The target is a bacterial DUF306 domain-containing protein.

Target sequence: MLEGFKQYNMTIGTASVSITENGIAFSKTTIIKMDKVPYVKLLIDEEGKRIAIQKAWEDDEGAISFYNNQKIVSVRWNNKELLKTIAKMMNWELSGNVYRVDGDYIAEEEAMIFDLKEAEKSSSK

Starting binder sequence: SEELERKQERLINAMFDIGLANAEDEDEWEVVVLIDKFANAVKAGDTDRALRIFYDIADVAKFSPSTFQFLYDLFEEFVAVNEEYNNQ

Predicted structure:
Amino acid sequence: MLEGFKQYNMTIGTASVSITENGIAFSKTTIIKMDKVPYVKLLIDEEGKRIAIQKAWEDDEGAISFYNNQKIVSVRWNNKELLKTIAKMMNWELSGNVYRVDGDYIAEEEAMIFDLKEAEKSSSK
Amino acid sequence: SEELERKQERLINAMFDIGLANAEDEDEWEVVVLIDKFANAVKAGDTDRALRIFYDIADVAKFSPSTFQFLYDLFEEFVAVNEEYNNQ
């Protein structure tokens, strides 16, 4: 009987997302904390300047492909309209800049929240 | 040229998907910045700069020999098409 045991996650990296003009890339720790689910919902809090990804099923309205079950731990979205939306919301210039935002996993919501106000910016010129 | 754009996109996508995944967690931020620089050089057709950044990525992300060879082959395909386009 394994009731009462919790899985210990040996991954110690930072859950984060990188936002560039070439796409949105999720850290390996983010993907693992989301349990490598194949689908998520993308939630945007424009007033609070936050985005979130929430575990979803394929048939959920608004479900977006996330981890496609390949041999590598990699999730990247290359949606130009989404990038424009985030850039406008934050008044960011994506050309020549990379933004990294740490994520906070909320187990009760099965969601990772990224507060864009806390972004770290680096030049990619 | 549609062929050049296709080679550029394939190379950039592979670098993000495979190259970044090869990096250790603590190096991911530096590697993402380098890959964005690489992508910009590839889009500009600046093959000399793109190659220098390729080696920087390989070093920081500690590419295995197989990862290096796969990505380098894609890079060489891009270079060949880029040179053909520029010679027309």

All structures and binding outcomes here are computed predictions, not measurements.

## Variant 1: K37R

Lys37, in the binder's second helix, rests against the target's Ser124 and Lys125. Does K37R weaken or strengthen predicted binding?

Neither; it is about steady. Arginine keeps the Ser124 contact and hydrogen-bonds to the backbone of target Ser123 and Lys125. One long, positive side chain seems to serve as well as the other. The starting design remains the baseline.

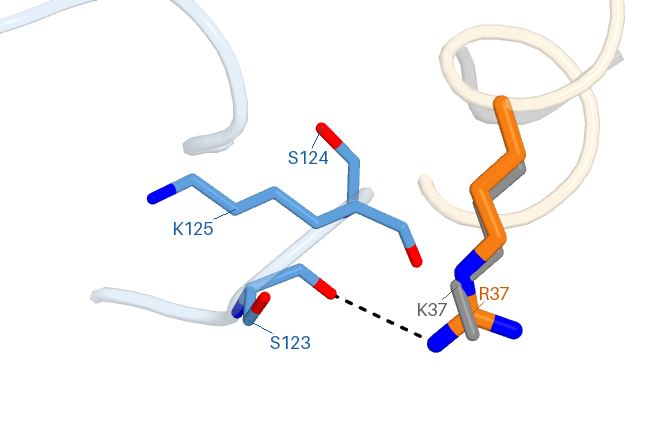
K37R beside target Ser123, Ser124 and Lys125, with the old side chain gray, the new one orange and target residues blue. Throughout, dashed lines are the polar contacts of just the one model drawn; the text counts only contacts that most of the models share.

## Variant 2: D25L

Binder Asp25, in helix 2, touches target Gly13 and forms a salt bridge with target Lys28. Would you expect D25L to loosen the binder's hold?

No, the predicted hold is about unchanged, and the baseline stays. Leucine lies against target Ile12 and Lys28, while binder Glu28 also loses its salt bridge to Lys28. New nonpolar contact may offset the lost charge pairing.

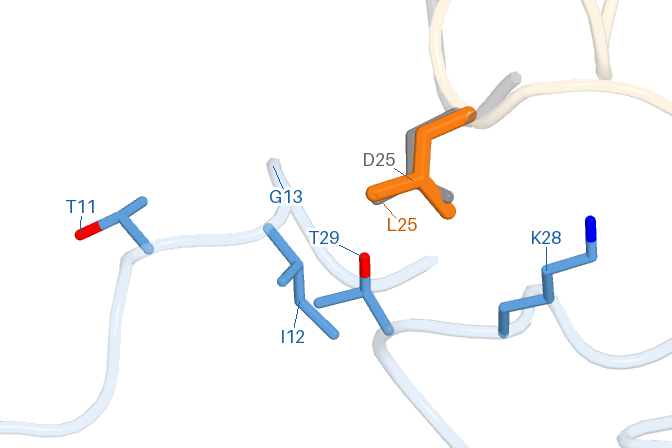
D25L near target Ile12, Gly13 and Lys28.

## Variant 3: V32A

Binder Val32, in helix 2, sits against Ser18 on a target strand. True or false: V32A would boost affinity.

False; predicted affinity falls sharply. Alanine only grazes Ser18, suggesting that valine's branched bulk is needed to fill this space.

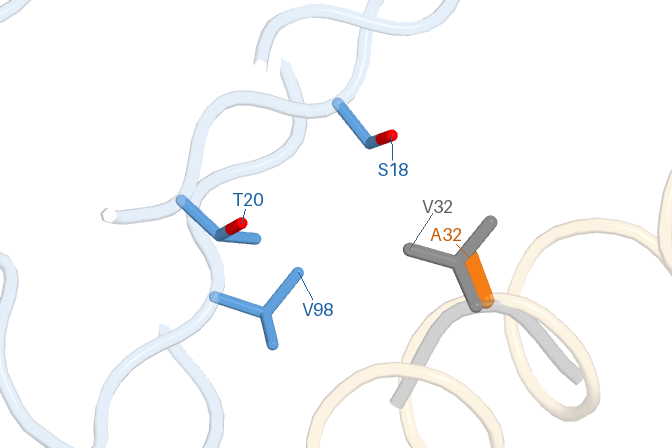
V32A with target Ser18, Thr20 and Val98.

## Variant 4: V33S

Next along the binder, Val33 nestles against target Val98 and Ser124. Judge the V33S variant: does binding drop?

Yes, predicted binding drops steeply. Serine hardly reaches either residue, and binder Asp36 loses contact with Val98 too. A small polar group is probably a poor partner for this hydrophobic spot.

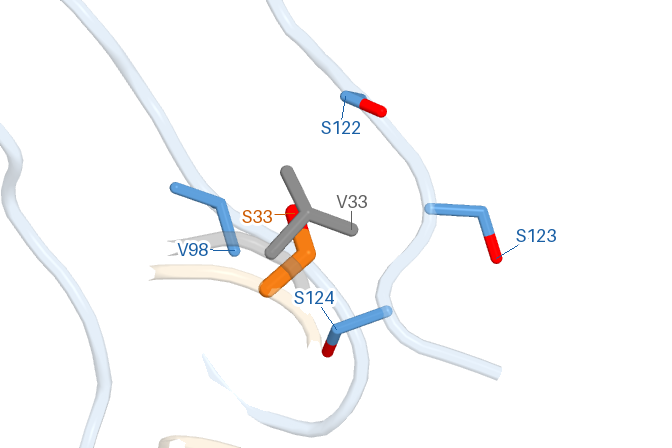
V33S with target Val98, Ser122 and Ser124.

## Variant 5: F16V

Phe16, in the binder's first helix, lies against target Asn22 and Arg76. Does F16V weaken or strengthen binding?

It greatly weakens predicted binding. Valine touches Arg76 but not Asn22, and the binder's salt bridges to target Lys28 disappear. The ring likely spans a gap that valine cannot.

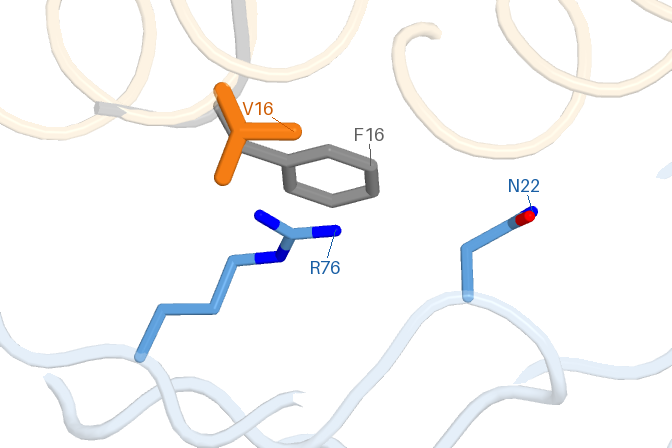
F16V with target Asn22 and Arg76.

## Variant 6: K37Y

Binder Lys37 contacts Ser124 and Lys125 at the target's C-terminal end. Would you expect K37Y to loosen the hold?

Yes, the predicted hold loosens considerably. Tyrosine touches Ser124 and hydrogen-bonds to the target's Ser123 backbone, but binder Asp36 loses its hydrogen bond and packing with Ser124. Since arginine is tolerated, the stiff ring or the missing charge may be responsible.

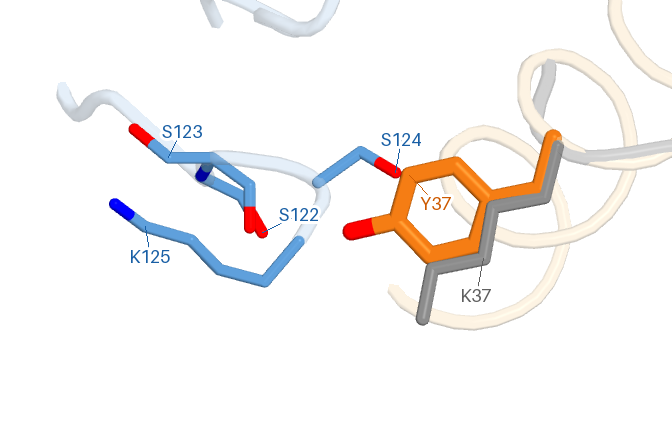
K37Y beside target Ser123, Ser124 and Lys125.

## Variant 7: R49L

Arg49, in the binder's third helix, only brushes target Lys125. True or false: R49L would raise affinity.

False; predicted affinity goes down. Leucine makes no lasting contact with the target, and so small a change at the interface does not explain the loss.

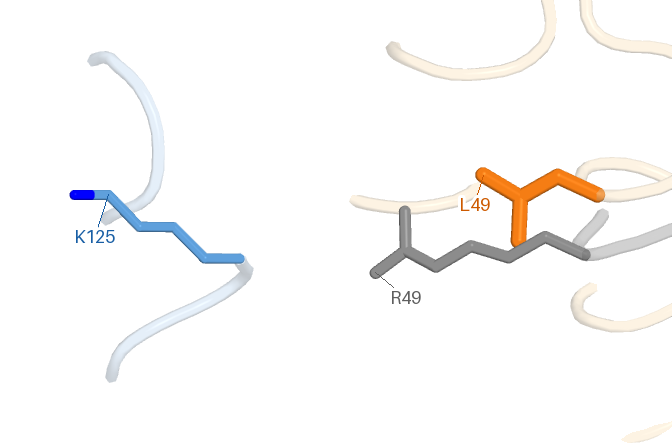
R49L near target Lys125.

## Variant 8: V33A

Binder Val33 meets target Val98 and Ser124. Judge the V33A variant: does binding drop?

Yes, it drops in the prediction, though less than with serine. Alanine makes only glancing contact with both, and binder Asp36 again loses Val98. Lost bulk probably hurts both variants, with serine's polarity an added cost.

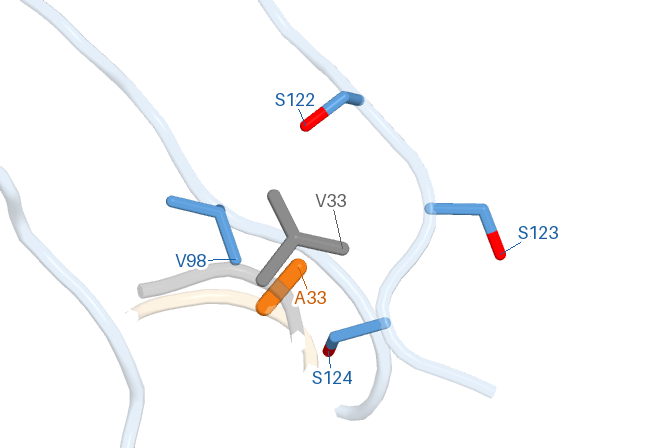
V33A with target Val98 and Ser124.

## Variant 9: W29F

Binder Trp29, in helix 2, covers target strand residues Val98, Tyr99, Arg100 and Ser122. Does W29F weaken or strengthen binding?

It strengthens predicted binding, and this variant becomes the baseline. Phenylalanine gives up Tyr99 but keeps the rest. Elsewhere, binder Asp17 and Asn40 gain hydrogen bonds to target Ser74 and Glu21, respectively. The smaller, wholly nonpolar ring may let the helix seat better.

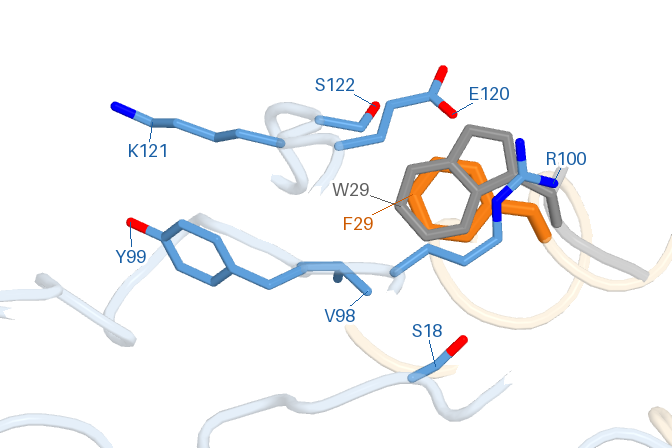
W29F with target Val98, Tyr99, Arg100 and Ser122.

## Variant 10: A21S

Ala21, in binder helix 1, lightly touches target Lys28, Ile72 and Val73. Would you expect A21S to loosen the hold?

No, it tightens the predicted hold, and joins W29F in the baseline. Serine settles against Ile72. The closer fit may help, though no new hydrogen bond to the target accounts for the gain.

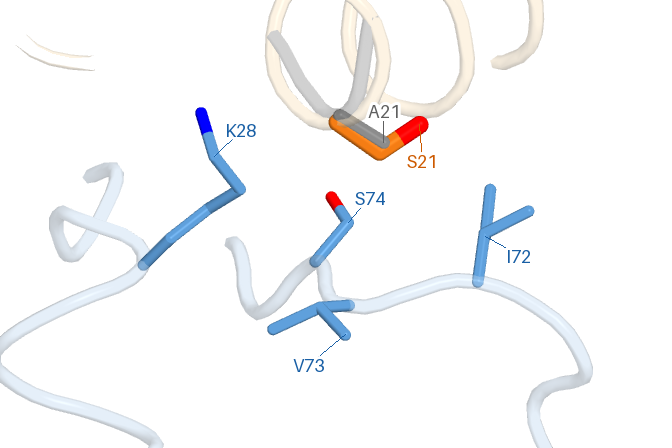
A21S with target Lys28, Ile72 and Val73.

## Variant 11: E84A

Glu84, in the binder's fourth helix, has no persistent contact with the target. True or false: E84A would boost affinity.

False; predicted affinity stays about level, as suits a position away from the interface. Alanine makes no lasting contact either, and is not kept.

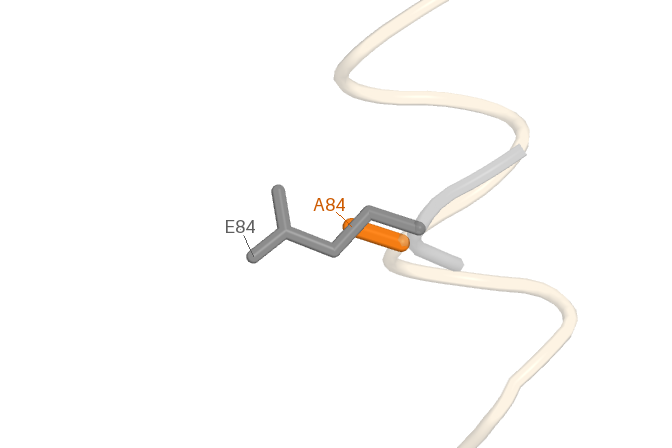
E84A, with no target residue close enough to draw.

## Variant 12: D17Y

In the baseline, binder Asp17 of helix 1 touches Ile72 and hydrogen-bonds to Ser74, both in a target loop. Judge the D17Y variant: does binding drop?

No, predicted binding holds about steady, so the baseline stays. Tyrosine hydrogen-bonds to target Asn68, lies along Asn69, Ile72 and Ser74, and makes a backbone hydrogen bond with Ser74. Binder Leu20 loses its backbone bond to target Lys28. Broader contact with this loop apparently brings no net benefit.

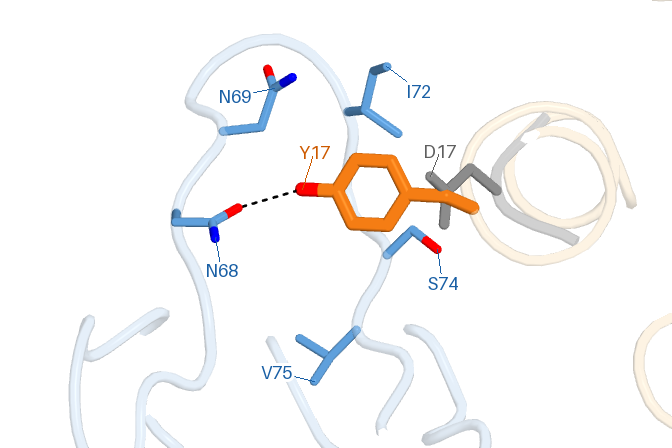
D17Y with target Asn68, Asn69, Ile72 and Ser74.

## Variant 13: F29Y

Binder Phe29 presses against target Val98, Arg100 and Ser122. Does F29Y weaken or strengthen binding?

It weakens predicted binding, even though tyrosine keeps those contacts and adds a hydrogen bond to Ser122. That bond may not repay the cost of taking the hydroxyl out of water. Tryptophan also trails phenylalanine, so a compact, nonpolar ring seems to suit this site.

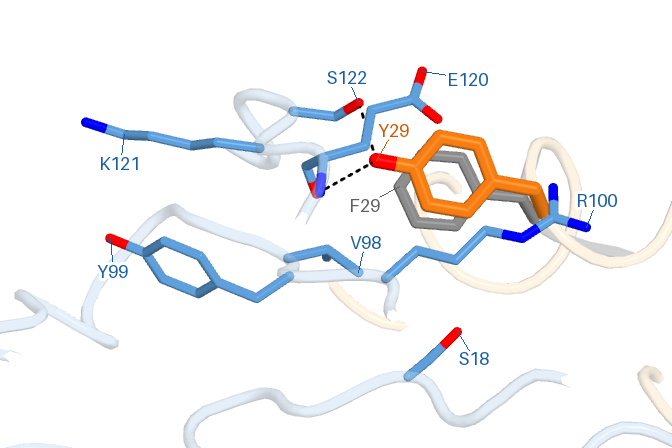
F29Y with target Val98, Arg100 and Ser122.

## Variant 14: F16Y

The ring of binder Phe16 contacts target Asn22 and Arg76. Would you expect F16Y to loosen the hold?

Yes, the predicted hold loosens. Tyrosine touches the same residues, so the contacts offer no clear reason. Its hydroxyl finds no hydrogen-bond partner on the target and may be costly to accommodate.

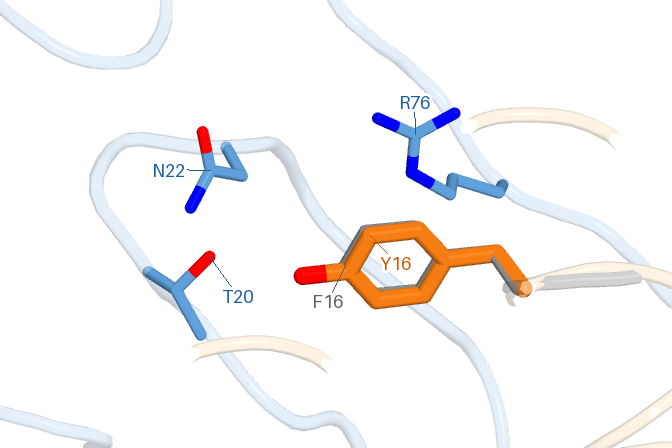
F16Y with target Thr20, Asn22 and Arg76.

## Variant 15: D36E

Binder Asp36, in helix 2, hydrogen-bonds to target Thr20, Asn22 and Ser124, touches Val98, and sits near the like-charged Glu21. True or false: D36E would raise affinity.

False; predicted affinity declines. Glutamate keeps the bonds to Thr20 and Asn22 but loses the one to Ser124. Other contacts shift, and binder Asp25 loses its salt bridge to target Lys28. The longer side chain probably fits this polar cluster less well.

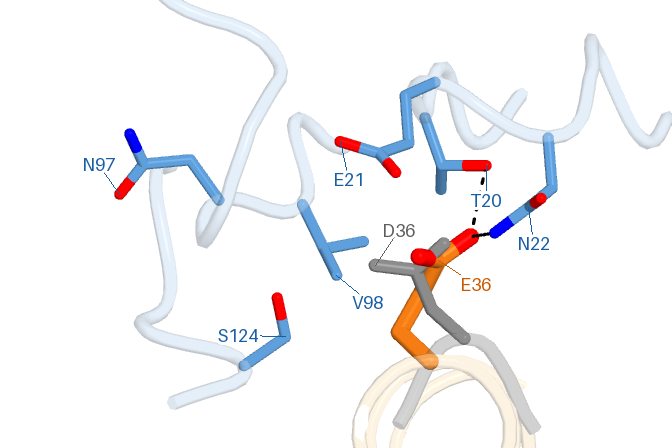
D36E with target Thr20, Asn22, Val98 and Ser124.

## Variant 16: D17G

Binder Asp17 contacts target Ile72 and hydrogen-bonds to Ser74. Judge the D17G variant: does binding drop?

No, it is predicted to hold roughly steady, and the baseline is unchanged. Glycine scarcely touches either residue, while binder Ser21 gains a hydrogen bond to the target's Val73 backbone. Aspartate seems to contribute little that cannot be replaced.

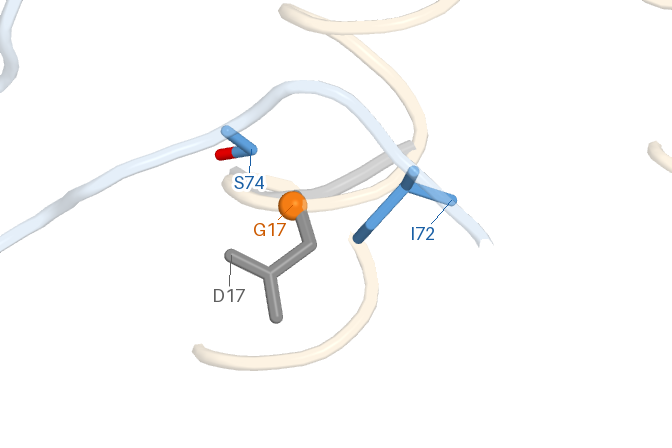
D17G with target Ile72 and Ser74.

## Variant 17: D17L

The baseline still has Asp17 facing target Ile72 and Ser74. Does D17L weaken or strengthen binding?

It strengthens predicted binding and is carried forward. Leucine lies along target Ser74, Val75 and Arg76, with a backbone hydrogen bond to Ser74. Binder Glu9 gains a salt bridge to Arg76 and a hydrogen bond to target Asn78. Since tyrosine and glycine bring no gain, the benefit likely comes from nonpolar contact with this particular strand.

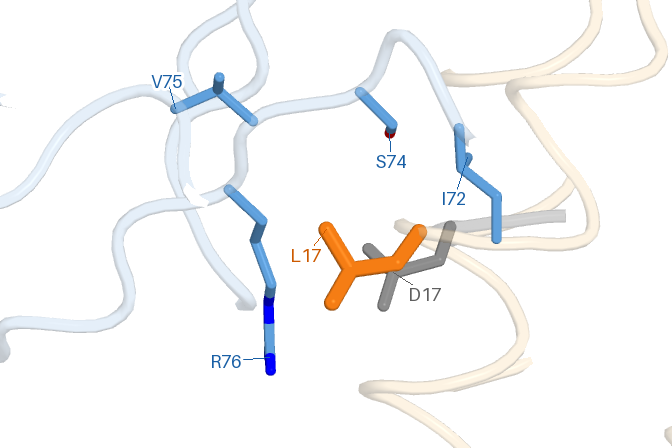
D17L with target Ile72, Ser74, Val75 and Arg76.

## The resulting design

The best design combines W29F + A21S + D17L. It is predicted to bind far better than the start, with a confidently modelled interface.

Final binder sequence: SEELERKQERLINAMFLIGLSNAEDEDEFEVVVLIDKFANAVKAGDTDRALRIFYDIADVAKFSPSTFQFLYDLFEEFVAVNEEYNNQ

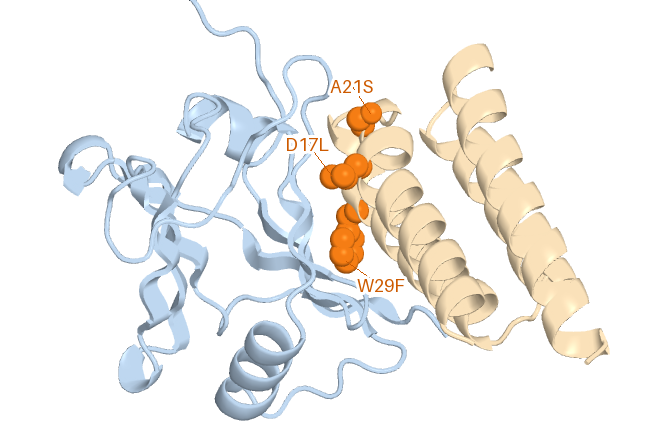
The whole final complex, with the target pale blue, the binder pale orange and the side chains that differ from the start as orange spheres.

## What this target wants

The predictions favor an interface carried by the binder's first two helices. In helix 1, they favor phenylalanine at 16 against target Asn22 and Arg76, leucine at 17 along Ser74 to Arg76, and serine at 21 beside Ile72.

In helix 2, they favor phenylalanine at 29 over target Val98, Arg100 and Ser122, and valines at 32 and 33 against Ser18 and Val98, respectively. Position 36 prefers the short aspartate, which links target Thr20, Asn22 and Ser124. Position 37 takes a long, positive side chain, while 25 accepts aspartate or leucine. Arg49 is worth keeping despite its faint contact.

The predictions argue against shrinking binder positions 16, 32 or 33, lengthening 36, or placing tyrosine at 16, 29 or 37. Here, a side chain's size and fit appear to matter more than an extra hydrogen bond.